The target was a bacterial DUF3418 domain-containing protein, or possibly one domain of it.

Target sequence: RLEKYSGNPARDAAREADIQELEQMWQEKTDGLVKQGLPVSDDLAAFRWMIEELRVSLFAQELKTPYPVSVKRLLKVWDILNKM

Starting minibinder sequence: SEEEDAILLIQFRALSLVFLAIRGIMPPSEIVDALKELQGQKLPGTIMKFLKKVIKVLSSGSPNIREELKKAKSDFIKALDEEEEEEEEEEDD

Modelled complex:
């Protein structure tokens, strides 16, 4: 079930850092909502699932660009969610 | 624009619903209901076509639903990437 790394440690580290940053942003937002007694919206919950989709796409495929989502698209969506 | 932002959120929501369906996390009937709710808005034809395809697949009772959903998602993402590639390759951010 495990897939091998591409053998490019610097690129893998950068991708891992992007994922961790997205997860941290989501967690901080969600923690703040819980502290205020506010619900996590369906769109915010969907964002968490799409971070996982990105992780699978980046590390389950060889060196190709993620097929379903990208860090750039997730960051665009995040900006929209924070405006709302 | 706000209209473009709303469309991006709908695209995002639709993709997350398909992810949940492929992973078997959410019941198909709940996913269909959510997709039909999204169809109640004015949407670009590309998005509407995607929503209709996913609803059809989830309603079909086919033993190949997962593969059909993956194909529908793949086709949708390809159409979006083709639009983005034309703009993104020129701006080099």
């Amino acid at each position: 079930r495990l897939e091998k790394y591409s053998g490019n440690p610097a690129r893998d580290a950068a991708r891992e850092a992007d994922i961790q940053e997205l997860e941290q942003m989501w967690q901080e937002k969600t923690d703040g909502l819980v502290k205020q007694g506010l619900p996590v919206s369906d769109d915010l919950a969907a964002f968490r699932w799409m971070i996982e989709e990105l992780r699978v796409s980046l590390f389950a495929q060889e060196l190709k660009t993620p097929y379903p989502v990208s860090v750039k698209r997730l960051l665009k969506v995040w900006d929209i969610l924070n405006k709302m | 624009s706000e209209e473009e932002d709303a469309i991006l959120l709908i695209q995002f929501r639709a993709l997350s619903l398909v992810f949940l369906a492929i992973r078997g996390i959410m019941p198909p009937s709940e996913i269909v209901d959510a997709l039909k709710e999204l169809q109640g808005q004015k949407l670009p034809g590309t998005i509407m076509k995607f929503l209709k395809k996913v609803i059809k697949v989830l309603s079909s009772g086919s033993p190949n639903i997962r593969e059909e959903l993956k194909k529908a998602k793949s086709d949708f993402i390809k159409a979006l990437d083709e639009e983005e590639e034309e703009e993104e390759e020129e701006e080099d951010d």

All structures and effects on binding described here were predicted by computation, and none was measured.

The first variant introduced D5E into the starting design, which served as the initial template. Binder Asp5, in helix 1, lay against target Ile80 and formed a salt bridge with target Lys83. The substitution was predicted to be harmless but brought no gain, and the template was unchanged. Glu5 made the same contacts, suggesting that the site could accommodate an extra methylene group while the negative charge was preserved.

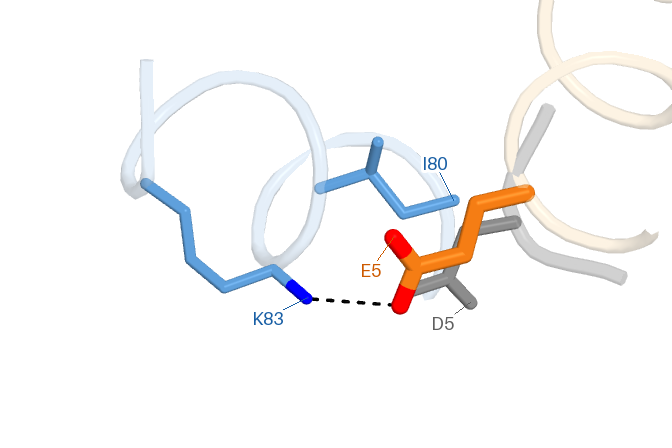
D5E is shown beside target Ile80 and Lys83, with the old side chain in gray, the new one in orange and target residues in blue. The close-ups each come from a single predicted structure, whose polar contacts are dashed; only those that persist from model to model count as bonds in the text.

I77L altered a residue in binder helix 4 that rested on Tyr67 and Pro68 in a target loop. This variant ranked higher and became the template. Leu77 kept those contacts and also reached target Val69. Elsewhere, binder Arg23 met target Leu63, while binder Lys70 touched target Thr65 and hydrogen-bonded to the backbone of target Glu62. Leucine branches farther from the backbone than isoleucine, which may have let it fit the nonpolar side chains of the loop more closely.

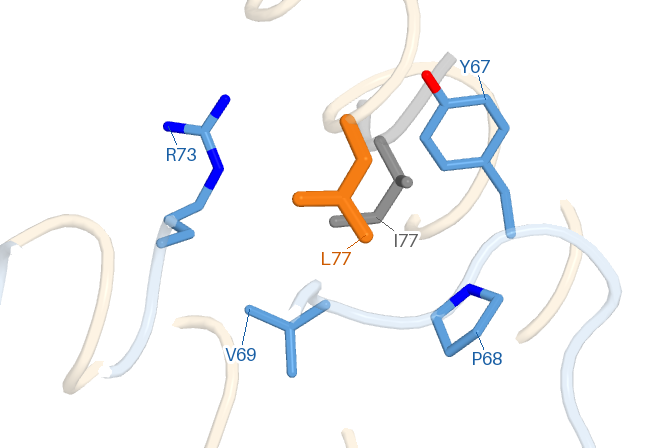
I77L is shown with target Tyr67, Pro68, Val69 and Arg73.

L15A+L20I+L77R replaced three binder leucines. In helix 1, Leu15 contacted target Met50 and Leu20 contacted target Trp49, while Leu77 lay on the target's Tyr67–Val69 loop. The calculation strongly disfavored the combination, and it was discarded. No reliable binding arrangement emerged. Placing a charged arginine on a nonpolar patch near target Arg73 was a plausible cause, but its effect could not be separated from the shortening at position 15 or the altered branching at position 20.

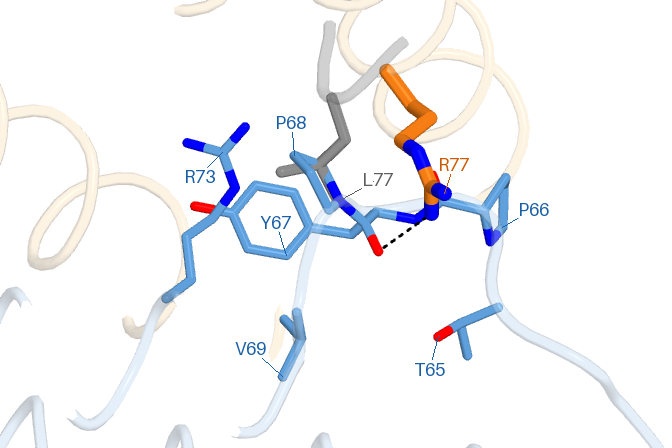
L77R is shown with target residues Thr65 through Val69 and Arg73.

L20Y changed the binder leucine that leaned against target Trp49. The variant was expected to enhance affinity and was adopted as the template. Tyr20 contacted target Ala46 as well as Trp49, so the broad aromatic ring probably covered more of this helical surface. Binder Gln11 also gained a hydrogen bond to target Arg73, and binder Phe12 and Arg13 reached target Asp43. In exchange, binder Leu9, Phe12 and Leu15 lost their packing against target Leu81, Leu74 and Met50, respectively.

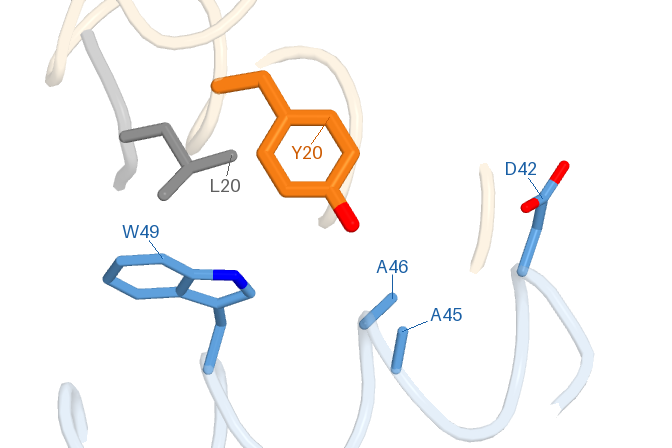
L20Y is shown with target Asp42, Ala45, Ala46 and Trp49.

In D5W+L8W+S74Y, three binder residues became aromatic. Asp5 and Leu8 both touched target Ile80, with Asp5 also pairing with Lys83, and Ser74 in helix 4 lay against target Tyr67 and hydrogen-bonded to its backbone. This variant was predicted to bind far worse, so the template was retained. The complex could not be modelled with confidence. Crowding by the large rings and removal of the salt bridge were both possible explanations, and no single substitution could be held responsible.

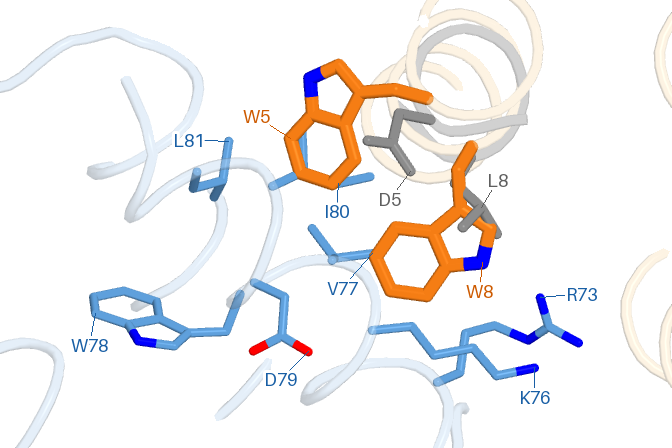
D5W and L8W are laid onto the earlier design's pose, near target residues including Val77, Ile80 and Leu81.

L8I+F19V+S74G revisited binder Leu8, beside target Ile80, and Ser74, beside target Tyr67. It also replaced binder Phe19, which spanned target Trp49, Met50 and Glu53. The combination was favored by the calculation, and all three substitutions entered the template. Ile8 stayed on Ile80, Val19 kept Met50 and Glu53 but not Trp49, and Gly74 only grazed Tyr67. Binder Arg23 now lay against Trp49 and formed a salt bridge with Glu53, while binder Arg13 lost its packing against target Asp43. The smaller valine may have made room for Arg23, although the individual contributions were not isolated.

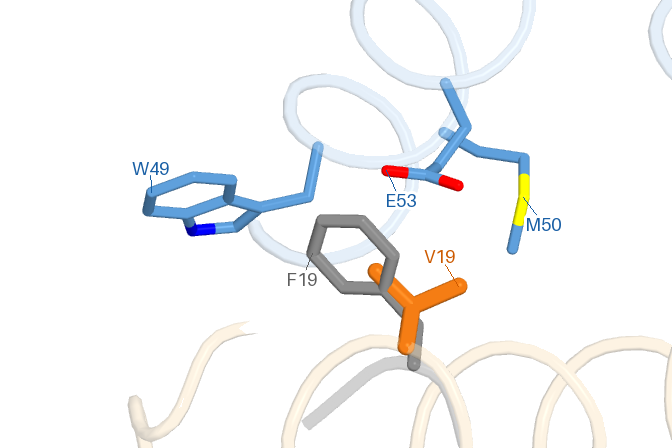
F19V is shown with target Trp49, Met50 and Glu53.

L15S affected a binder leucine that by now made only marginal contact with target Met50. The substitution was predicted to be harmful and was not kept. Ser15 had similarly little contact with Met50, but binder Leu77 lost its packing on target Tyr67 and Val69, and the hydrogen bond from binder Gln11 to target Arg73 disappeared. These indirect changes suggested that the leucine helped to support the binding face in a way that a small polar residue could not.

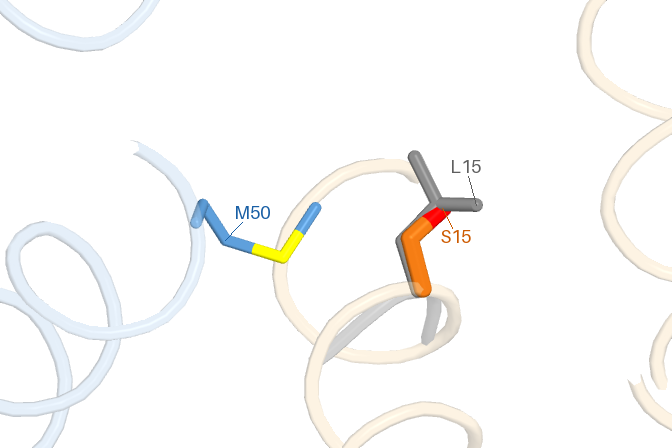
L15S is shown with target Met50.

I22V shortened a residue in binder helix 1 that had no persistent contact with the target. The variant ranked about level with the template, which stayed in place. Val22 also made no lasting contact, and removing one carbon from a side chain outside the interface apparently mattered little.

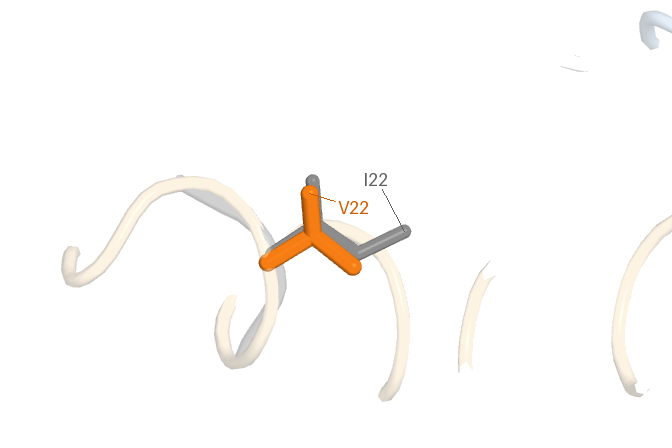
I22V is shown, with no target residue close enough to be drawn.

E89A removed a negative charge near the end of binder helix 4, where Glu89 did not consistently touch the target. No appreciable change in affinity was expected, and the substitution was not carried forward. Ala89 likewise stayed clear of the target. The result was consistent with a glutamate that had no charged partner to lose at the interface.

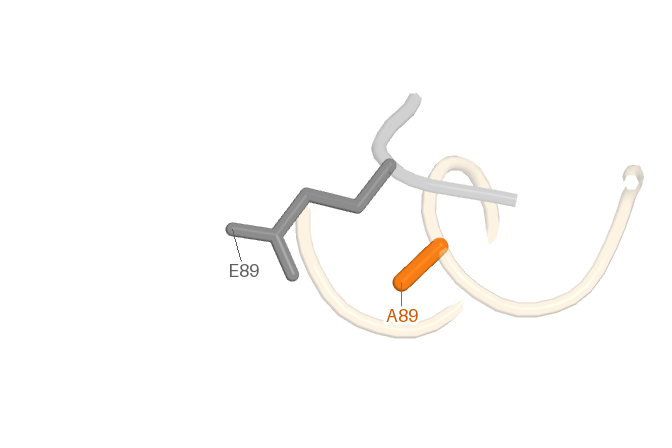
E89A is shown, with no target residue near enough to appear.

K73G removed the side chain of binder Lys73, which formed a salt bridge from helix 4 to target Glu53. This variant ranked lower and was set aside. Gly73 had no stable target contact. Binder Lys78 also lost its contact with target Tyr67, and hydrogen bonds from binder Asp81 to Tyr67 and from binder Gln11 to target Arg73 were absent. Loss of the charge pair probably contributed, and glycine may also have loosened the helix.

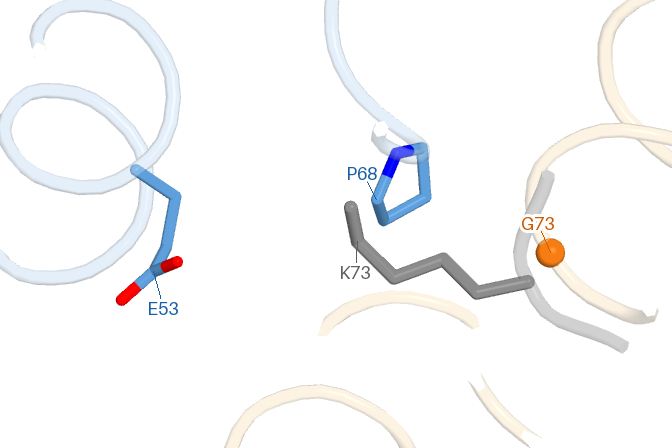
K73G is shown with target Glu53 and Pro68.

L15S+S62G+L77D involved binder Leu15, at the fringe of target Met50, the loop residue Ser62, which had no regular target contact, and Leu77, which rested on target Tyr67 and Val69. The variant was expected to reduce affinity and was rejected. Ser15 still only brushed Met50, Gly62 remained out of contact, and Asp77 left the target loop and just reached target Arg73. Binder Lys73, Lys78 and Gln11 lost their interactions with target Glu53, Tyr67 and Arg73, respectively. Aspartate seemed poorly suited to the nonpolar patch, but L15S had been disfavored on its own and might have accounted for the decline.

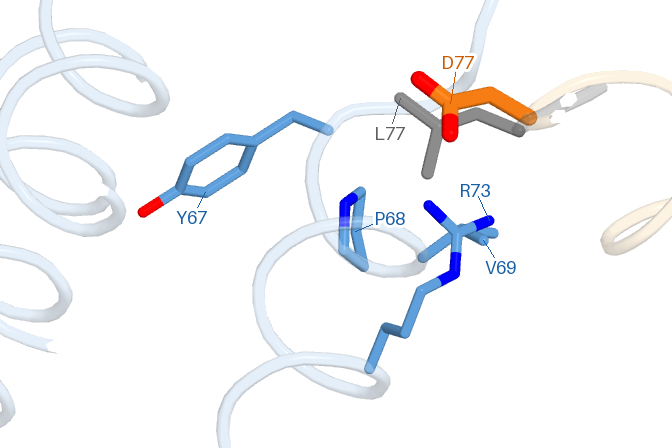
L77D is shown with target Tyr67, Pro68, Val69 and Arg73.

D5V placed a small, branched, nonpolar side chain where binder Asp5 contacted target Ile80 and paired with Lys83. It was predicted to be very harmful, and the template kept its aspartate. The calculation found no dependable pose for the complex. Since glutamate had been tolerated here, the result pointed to a need for the negative charge, although valine's weak preference for helices could also have played a part.

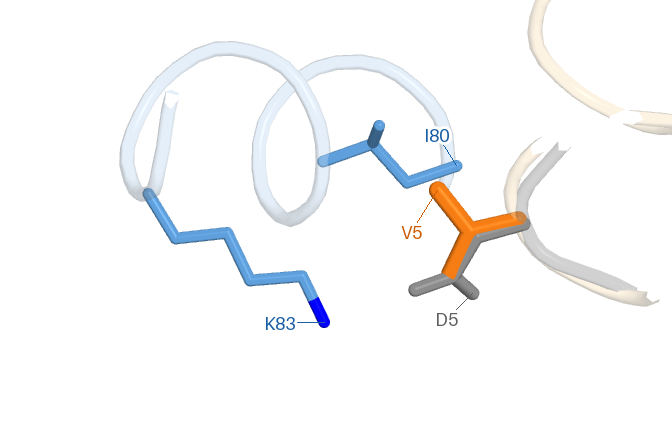
D5V is laid onto the earlier design's pose, beside target Ile80 and Lys83.

K78E reversed the charge of a residue in binder helix 4 that lay against target Tyr67. The calculation neither favored nor disfavored the variant, and Lys78 was retained. Glu78 made the same contact. The interaction therefore probably relied on the aliphatic stem common to both side chains, with little dependence on the terminal charge.

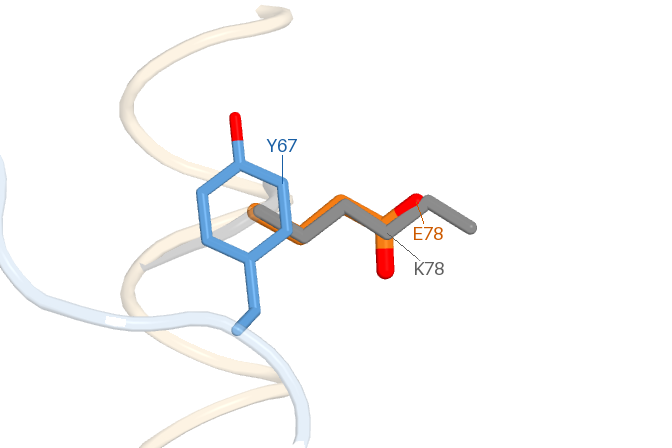
K78E is shown with target Tyr67.

D5F put an aromatic ring in place of binder Asp5, the neighbor of target Ile80 and charge partner of Lys83. The variant ranked far lower and was dropped. Its position on the target could not be reliably predicted. Nonpolar side chains of very different sizes had now given the same result, which suggested that the missing carboxylate mattered more than their shape.

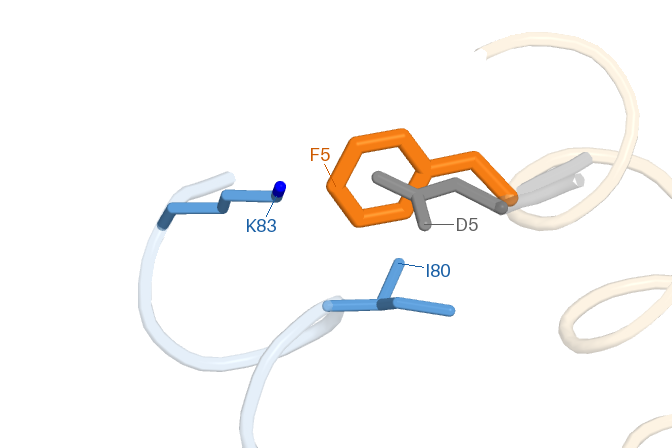
D5F is laid onto the earlier design's pose, beside target Ile80 and Lys83.

L77F enlarged the binder residue that sat on target Tyr67 and Val69. A large reduction in affinity was expected, and leucine remained in the template. Phe77 made no sustained contact with the target. Binder Lys78 and Asp81 lost their respective packing and hydrogen bond with Tyr67, and binder Gln11 lost its hydrogen bond to target Arg73. Hydrophobicity alone thus appeared insufficient, perhaps because the rigid ring could not fit where leucine had.

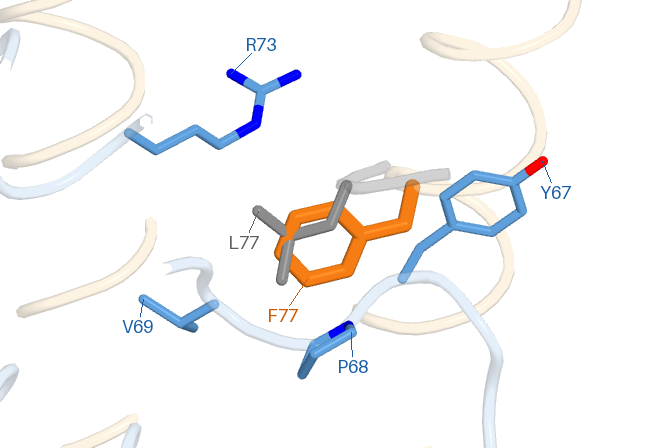
L77F is shown with target Tyr67, Pro68, Val69 and Arg73.

D5S+L77S+L80D changed binder Asp5, which touched target Ile80 and Lys83, Leu77, which touched target Tyr67 and Val69, and Leu80, which lay along target Arg73. The variant was predicted to bind much worse and was not adopted. The binder shifted on the target. Ser5 kept Ile80 but lost the salt bridge, Ser77 scarcely reached target Pro68, and Asp80 contacted Pro68 and paired with Arg73. Binder Val19 moved onto Tyr67 and binder Ile22 and Lys73 onto target Pro66, while the former interactions of binder Gln11, Lys73 and Lys78 were lost. The new contacts apparently did not compensate, although the damage could not be assigned to one substitution.

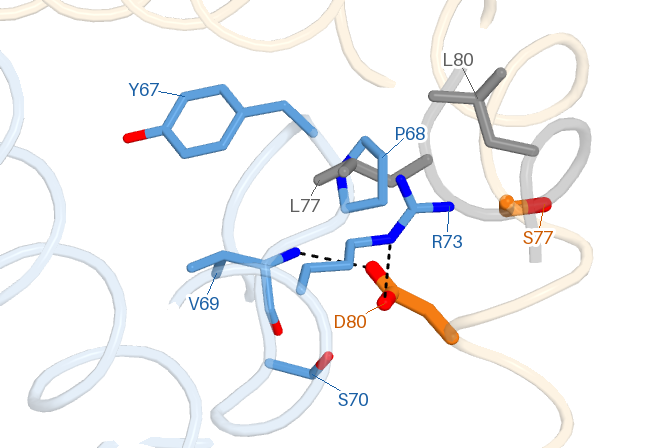
L77S and L80D are shown with target Tyr67, Pro68, Val69, Ser70 and Arg73.

E88D shortened a side chain in binder helix 4 that formed a salt bridge with target Lys72. The substitution was predicted to be neutral, leaving the template as it was. Asp88 made only faint contact with Lys72, and the hydrogen bond from binder Gln11 to target Arg73 was lost. Neither interaction therefore seemed essential, and the salt bridge may have been worth little because it lay at the edge of the interface.

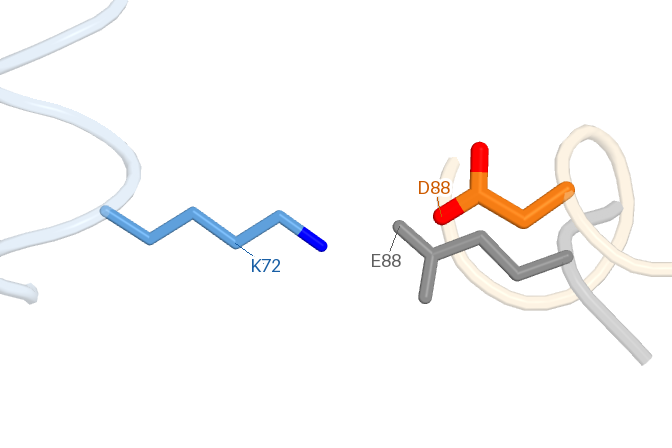
E88D is shown with target Lys72.

The best design overall carried L8I+F19V+L20Y+S74G+L77 in place of the original residues, the leucine having come from I77L. It ranked far higher than the starting design, and its interface was predicted with confidence.

Final minibinder sequence: SEEEDAIILIQFRALSLVVYAIRGIMPPSEIVDALKELQGQKLPGTIMKFLKKVIKVLSSGSPNIREELKKAKGDFLKALDEEEEEEEEEEDD

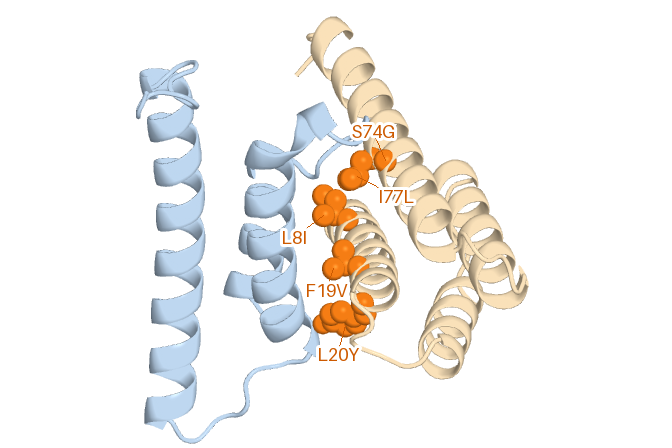
The whole final complex is shown with the target in pale blue, the binder in pale orange and side chains that differ from the start as orange spheres.

Taken together, the predictions favored a binder that covered the target's nonpolar surface with closely fitting side chains and flanked it with complementary charges. In helix 1, binder Phe12, which was never varied, lay across target Asp43, Ala46, Phe47, Met50 and Val77, and Ile8 covered target Ile80. Tyrosine was preferred to leucine at binder position 20, against target Ala46 and Trp49. Valine at 19 and glycine at 74 were favored only as a group with Ile8. In helix 4, leucine was the best residue tried at position 77, facing target Tyr67 and Val69.

Among the charged positions, the calculations favored an acidic residue at binder position 5, opposite target Lys83, and retention of Lys73, opposite target Glu53. Binder Arg23 also paired with Glu53, Arg13 with target Asp43, and Asp81 and Glu84 with target Arg73, although these residues were not tested. Binder positions 22, 78, 88 and 89 tolerated the substitutions tried. The predictions argued against nonpolar residues at position 5, serine at 15, glycine at 73 and phenylalanine at 77. Polar or charged residues at position 77 were also disfavored, though only in combination with other substitutions.